A minibinder against the cell wall protein PhiA

The binder covered a surface of PhiA, a cell wall protein from Hypocreomycetidae fungi, where strands and neighbouring loops brought hydrophobic side chains together with polar groups.

Target sequence: MKFSGLLSLLPLAVAAPAPAATEAPQPDVFSIMSLRSASPIHFGQVSAALGNFFIHLAAPNATCEGDAAGPSAYFQLEDGALVLYSTDGPRQQAYVDRSGMGQGNFGYTTDPTNPPRNGEVTGWAINEAGNLVFDGSEGLLACPNSIDGAWSLWVSAGVTNPGGNEGCLGFSARTIGIDEPASCTYTS

Starting binder, 63 residues: QTLEEIKQELIKHFYENLEKVKKNPNDEVDRRLLKFLLRRIIEFFPDDEEARKVYNKHKDILQ

The two are predicted to dock like this:
């Protein structure tokens, strides 16, 4: 029979799904750990305060139910929007302003306040490695010498020193699911 | 990197720093780092059995 060349020696690497982490499924609400080995921000926890995000901010002063007030902020994704977790508080939604004025400003509004005119409120996801990404990229930056010695968070907009901040470092924003997250309203 | 791998790295750094503090108990930078690492272990892995054991064994350093 005529089909002696049927052997499909296809060299195509079938992209196996990225090996699913063998971890248990994670809850929908998560905290964020900053990962950058050999840096001051390795094992940092992401906080929310004063309409912005930080690493190493010791006292964010959030108002939480159940007397729980930790440094970590808790988050959910809602159809590509990044939202601070709360059961009964006002909606606090993240935005990114990658315009020339915004330079990658990464903040949040508290309802009914609207984001800046050029603020992007969607584009957030968790990738296969469990890292938070914006617009398909792990473009988060931490910039030193902010309030109380904390590092402020930015989304890269191709600006070397966003907001005039020098010494910024890229990092992986590893999401970690939280079974019993605190319900908080973060400061503005 | 999996959550288990991150947890193990964090615990490894904690014990490495614990040994530094034992050798020089008055180094305030290393003592702050030790406290920082122990807090991170339990703050990020509050329901993990190993993380809880490490925390409970050493929590007196947080006084």
């Amino acid at each position: 029979m005529k089909f002696s060349g049927l052997l499909s020696l296809l060299p195509l690497a079938v992209a196996a799904p990225a090996p699913a982490a063998t971890e248990a499924p994670q809850p929908d609400v998560f905290s964020i750990m900053s990962l950058r080995s050999a840096s001051p921000i390795h094992f940092g926890q992401v906080s929310a305060a004063l309409g912005n995000f930080f690493i190493h901010l010791a006292a964010p002063n959030a108002t939480c139910e159940g007397d729980a007030a930790g440094p970590s902020a808790y988050f959910q994704l809602e159809d590509g929007a990044l939202v601070l977790y709360s059961t009964d508080g006002p909606r606090q939604q993240a935005y990114v302003d990658r315009s020339g004025m915004g330079q990658g400003n990464f903040g949040y509004t508290t309802d009914p306040t609207n984001p800046p005119r050029n603020g992007e409120v969607t584009g957030w996801a968790i990738n296969e490695a469990g890292n938070l990404v914006f617009d398909g990229s792990e473009g988060l930056l931490a910039c030193p010498n902010s309030i109380d010695g904390a590092w402020s968070l930015w989304v890269s907009a191709g600006v070397t020193n966003p907001g005039g901040n020098e010494g910024c470092l890229g990092f992986s924003a590893r999401t970690i699911g939280i079974d019993e997250p605190a319900s908080c309203t973060y400061t503005s | 990197q999996t959550l288990e791998e991150i947890k193990q790295e964090l615990i490894k750094h904690f014990y490495e720093n614990l040994e530094k503090v034992k050798k020089n108990p008055n180094d305030e930078v290393d003592r702050r780092l030790l406290k920082f690492l122990l807090r991170r272990i339990i703050e990020f892995f509050p329901d993990d059995e190993e993380a809880r054991k490490v925390y409970n064994k050493h929590k007196d350093i947080l006084q």

The target's strands contributed M33, F43, G44, Q45, R174 and I176, with H42, H56 and D179 in nearby loops. The binder faced them mainly with its first two helices. All structures, and every verdict on whether binding rose, fell or held, came from computation rather than measurement. Each trial made substitutions in the current lead, initially the starting design, and was compared with it.

Trial 1. R40->L gave a predicted loss. In the binder's second helix, R40 had hydrogen-bonded to the target's Q45 and the backbone of F43. Leucine packed against target M33, F43 and Q45 but could make neither bond, and binder L3 and F36 lost packing too. The position probably needed a side chain able to form hydrogen bonds.

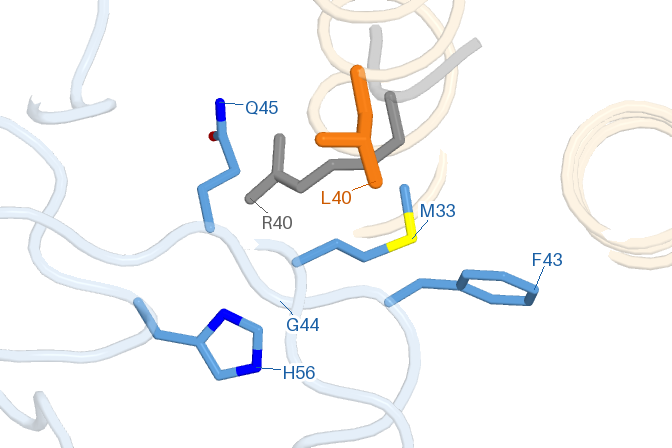
R40->L near target M33, F43 and Q45, with the old side chain gray, the new one orange and target residues blue. Here and below, any dashes link polar atoms that lie close in one sampled model; some don't hold up in repeat predictions, and the text doesn't count them.

Trial 2. D47->P lowered computed binding. The binder's loop residue D47 had sat near the like charge of target D179, whereas proline made no steady contact. Removing a possible repulsion was not enough, perhaps because a second proline directly after binder P46 constrained the loop.

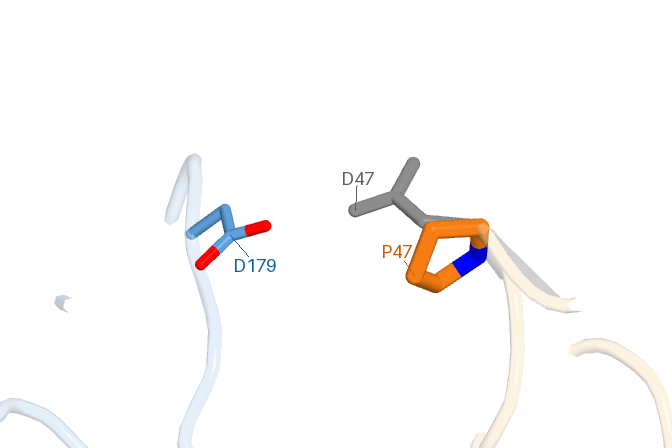
D47->P beside target D179.

Trial 3. E9->R caused a large drop in predicted affinity. From the first helix, E9 had hydrogen-bonded to target H42 and packed against F43. Arginine only grazed F43, and binder I6 lost contact with target L35. A long, positive side chain may have been a poor neighbour for the histidine.

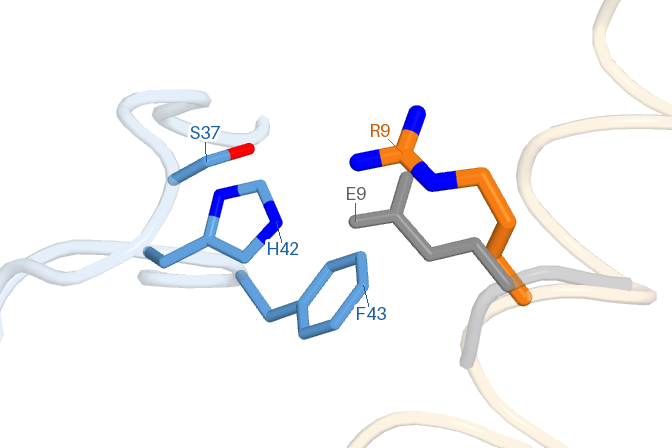
E9->R with target S37, H42 and F43.

Trial 4. R40->K was predicted to be severely damaging. The variant could not be placed reliably on the target, so its contacts were unknown. Lysine kept the charge, but its single amino group may have been unable to bridge the target's Q45 and F43 backbone as arginine had.

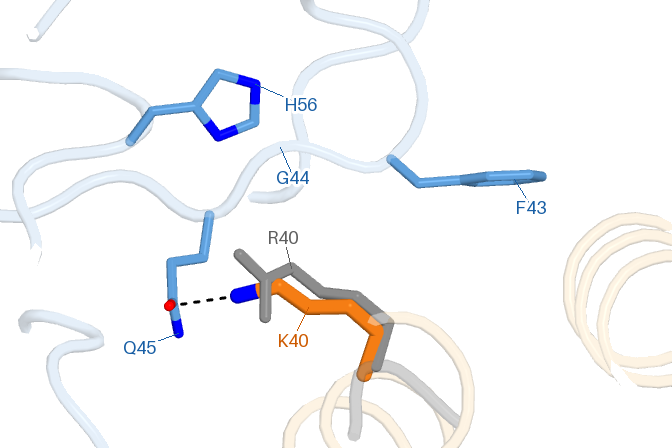
R40->K with target F43, G44, Q45 and H56.

Trial 5. L3->M made a much poorer predicted binder. At the start of the first helix, L3 had rested against target R174 and I176. With methionine, no dependable bound arrangement emerged. Since both side chains are hydrophobic, leucine's branched shape may have mattered.

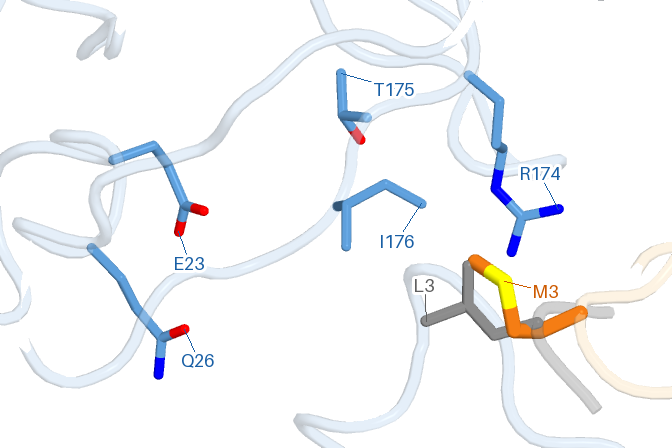
L3->M near target R174, T175 and I176.

Trial 6. L3->A sent computed binding sharply down. The binder's placement was again uncertain. Alanine was presumably too short to reproduce leucine's packing on target R174 and I176, suggesting that a methyl group and a good helix-forming tendency were insufficient here.

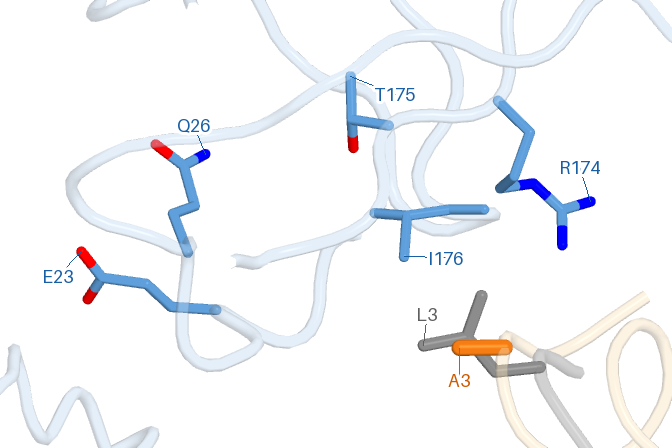
L3->A near target R174, T175 and I176.

Trial 7. L10->I decreased predicted affinity. Both residues packed against target F43 from the first helix, so the contacts did not explain the difference. Isoleucine branches closer to the backbone, which may have suited the helix or the aromatic ring less well.

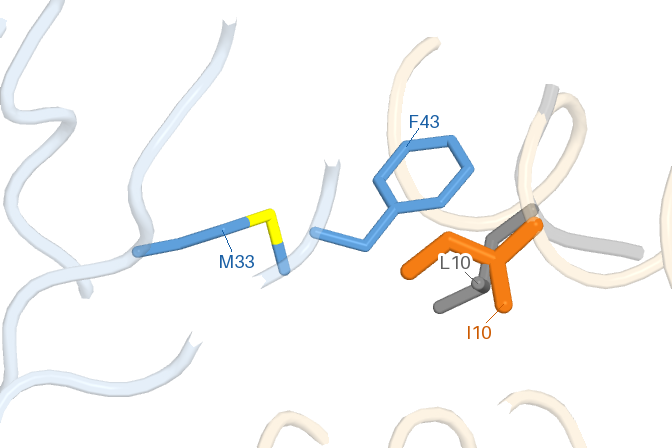
L10->I with target M33 and F43.

Trial 8. F36->H produced a large predicted gain and became the current lead. In the second helix, F36 had packed against target F43 and H56, while histidine had no steady contact. Binder F45 gained packing on target I176, but hydrogen bonds from binder E9 to target H42 and binder R40 to target Q45 disappeared. These contacts hardly accounted for the gain, though a smaller, more polar ring may have let the helix settle differently.

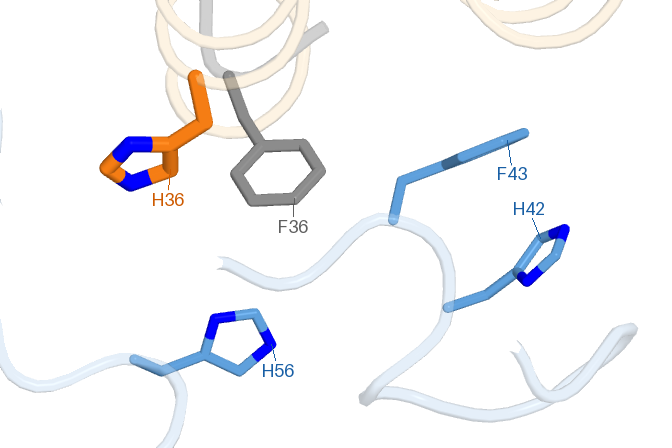
F36->H with target H42, F43 and H56.

Trial 9. F44->W brought a predicted loss. At the end of the second helix, F44 had packed against target I32, M33, G44, Q45 and I176. Tryptophan kept most of this, exchanged I32 for F43 and hydrogen-bonded to target S31. Other hydrogen bonds formed, but binder L3 and F45 both left target I176, and binder R40 lost its bond to the target's F43 backbone. The larger ring may have displaced its neighbours.

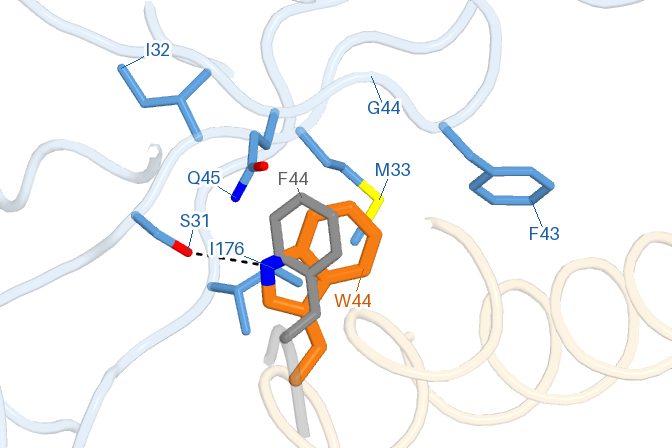
F44->W among target S31, I32, M33, F43, G44, Q45 and I176.

Trial 10. L33->Y/K53->E increased predicted affinity, and both substitutions entered the current lead. Neither position, in the second and third helices respectively, touched the target steadily before or after. The contacts therefore offered no explanation, and neither substitution could be credited alone.

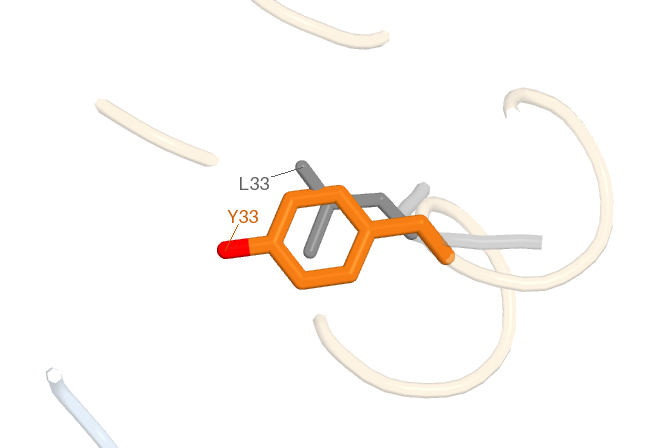
L33->Y, with no target residue close enough to be drawn.

Trial 11. L3->E led to a large predicted loss. In the current lead, L3 packed against target Q26, R174 and I176. Glutamate retained only I176 and added a hydrogen bond to the backbone of target G177, while binder R40 regained its bond to target Q45. No salt bridge to target R174 appeared, and the new polar contacts apparently could not replace leucine's fit.

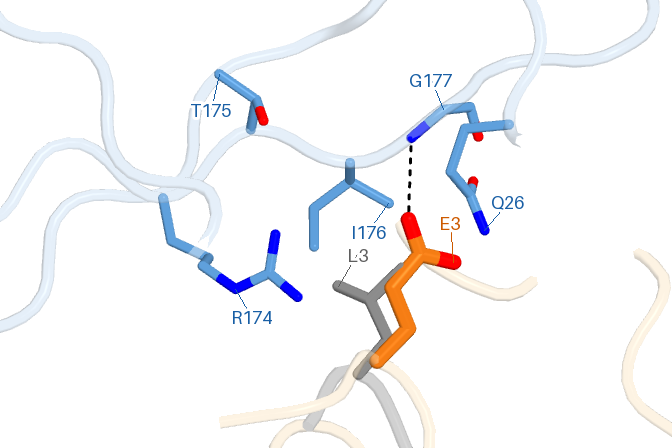
L3->E with target Q26, R174, I176 and G177.

Trial 12. L3->K/E43->Y was predicted to be highly damaging. Binder L3 had packed against target Q26, R174 and I176, and binder E43, in the second helix, had hydrogen-bonded to target Q45. The variant had no trustworthy bound position. Earlier results made the loss of leucine a plausible cause, but the tyrosine's effect could not be separated.

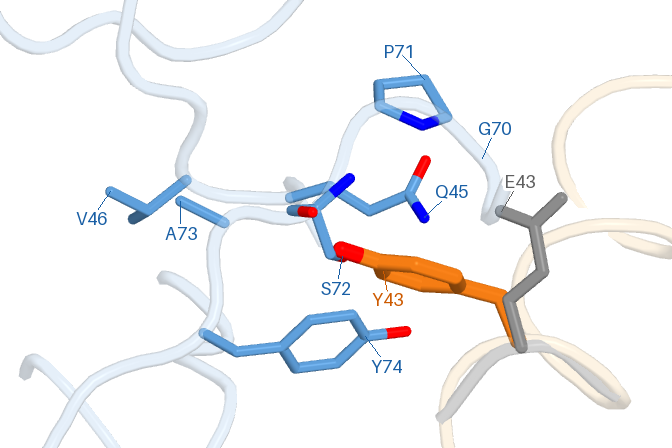
E43->Y, with the variant laid onto the earlier design's pose, near target Q45, G70, P71, S72 and Y74.

Trial 13. F45->Y made computed binding fall steeply. In the loop after the second helix, F45 had packed against target I176, a contact tyrosine did not maintain. Binder H36 replaced binder R40 in bonding to the target's F43 backbone, and binder E43 lost its bond to target Q45. The added hydroxyl may have been unwelcome in these hydrophobic surroundings.

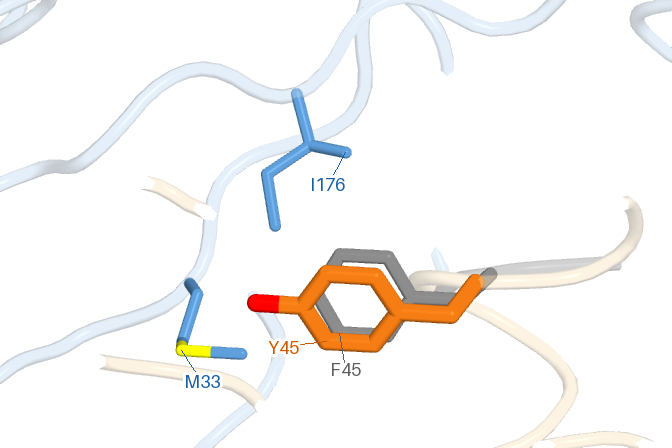
F45->Y with target M33 and I176.

Trial 14. R40->S was predicted to be advantageous and was carried into the current lead. By this stage R40 bonded to the target's F43 backbone but only packed against Q45, whereas serine hydrogen-bonded to both. Binder Y33 and H36 now packed against target H56, and Y33 bonded to the backbone of target H42, although binder L3, E9 and E43 each lost a contact. A short hydroxyl side chain probably allowed a closer approach while supplying bonds that leucine could not and long, flexible lysine might have struggled to make.

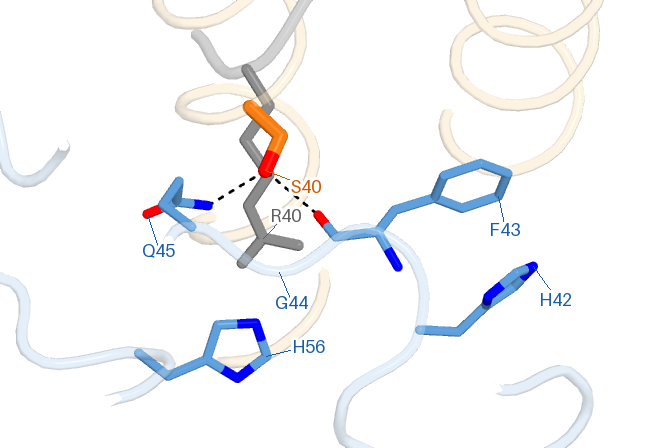
R40->S with target H42, F43, G44, Q45 and H56.

Trial 15. I6->V/F44->Y yielded a far poorer predicted binder. In the first helix, valine kept isoleucine's contact with target M33 but lost R174. Tyrosine retained target M33, Q45 and I176 while giving up S31, I32 and G44. Packing thinned at both positions, so either substitution, or both, could have been responsible.

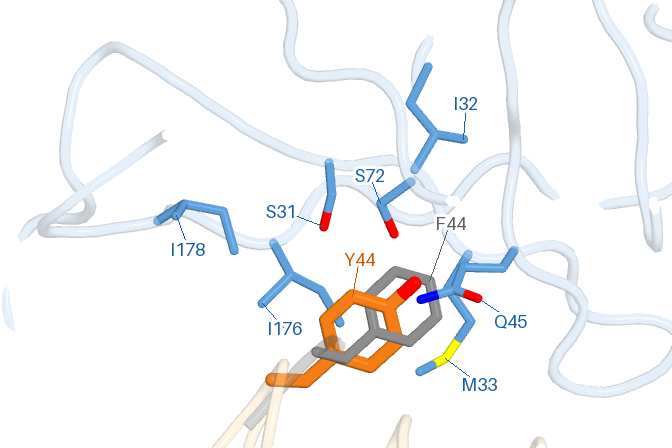
F44->Y among target S31, I32, M33, Q45 and I176.

Trial 16. H13->F was predicted to be tolerated, with essentially no change, and was not kept. Either ring packed against target F43 from the first helix, and binder R39 gained a contact with target P71. Greater hydrophobicity seemed to offer no advantage here.

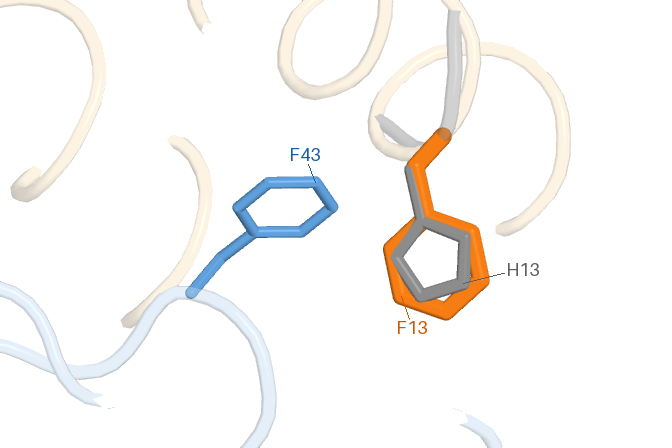
H13->F beside target F43.

Trial 17. R32->Q/D47->E left predicted affinity about the same, and the current lead stood. Binder R32, in the second helix, had hydrogen-bonded to the backbone of target D148, and binder D47 had remained near target D179. Neither replacement made a steady contact. A lost bond and an eased repulsion may have cancelled, or neither may have mattered much.

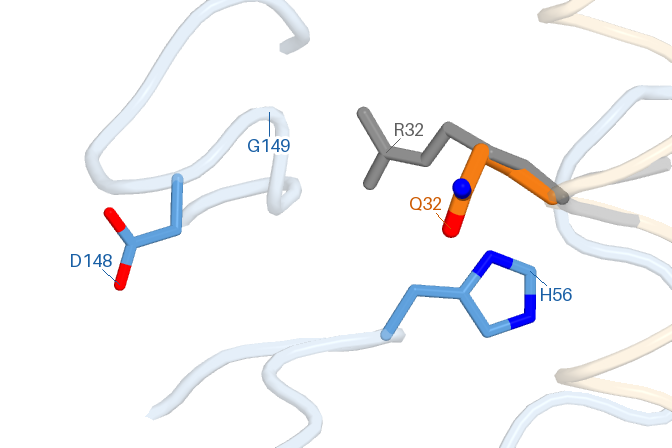
R32->Q with target H56, D148 and G149.

The best design overall came from trial 14 and carried L33->Y/F36->H/R40->S/K53->E. Its interface was modelled confidently, and it was a much better predicted binder than the start.

Final sequence: QTLEEIKQELIKHFYENLEKVKKNPNDEVDRRYLKHLLRSIIEFFPDDEEAREVYNKHKDILQ

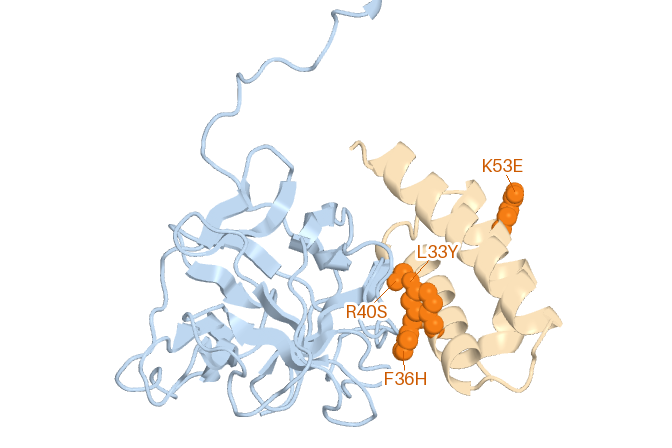
The final complex, with the target pale blue, the binder pale orange and side chains that differ from the start as orange spheres.

For this target, the predictions favored closely fitted hydrophobic side chains on two patches. Binder L3, I6 and F44 covered the patch around target M33, R174 and I176, while binder L10, H13 and L37 covered target F43. Leucine was preferred at binder positions 3 and 10 and phenylalanine at 44 and 45, with either histidine or phenylalanine acceptable at 13.

Around the target's Q45, H56 and F43 backbone, the predictions favored polar residues: serine at binder position 40 for its hydrogen bonds, and histidine rather than phenylalanine at 36. Binder Y33 joined this part of the interface, though it was only ever introduced together with E53.

The predictions argued against replacing binder L3, enlarging F44 or adding a hydroxyl to F45, and against arginine at binder position 9, leucine or lysine at 40, and proline at 47. Even conservative substitutions could be costly, and new hydrogen bonds did not make up for disturbed packing near target I176.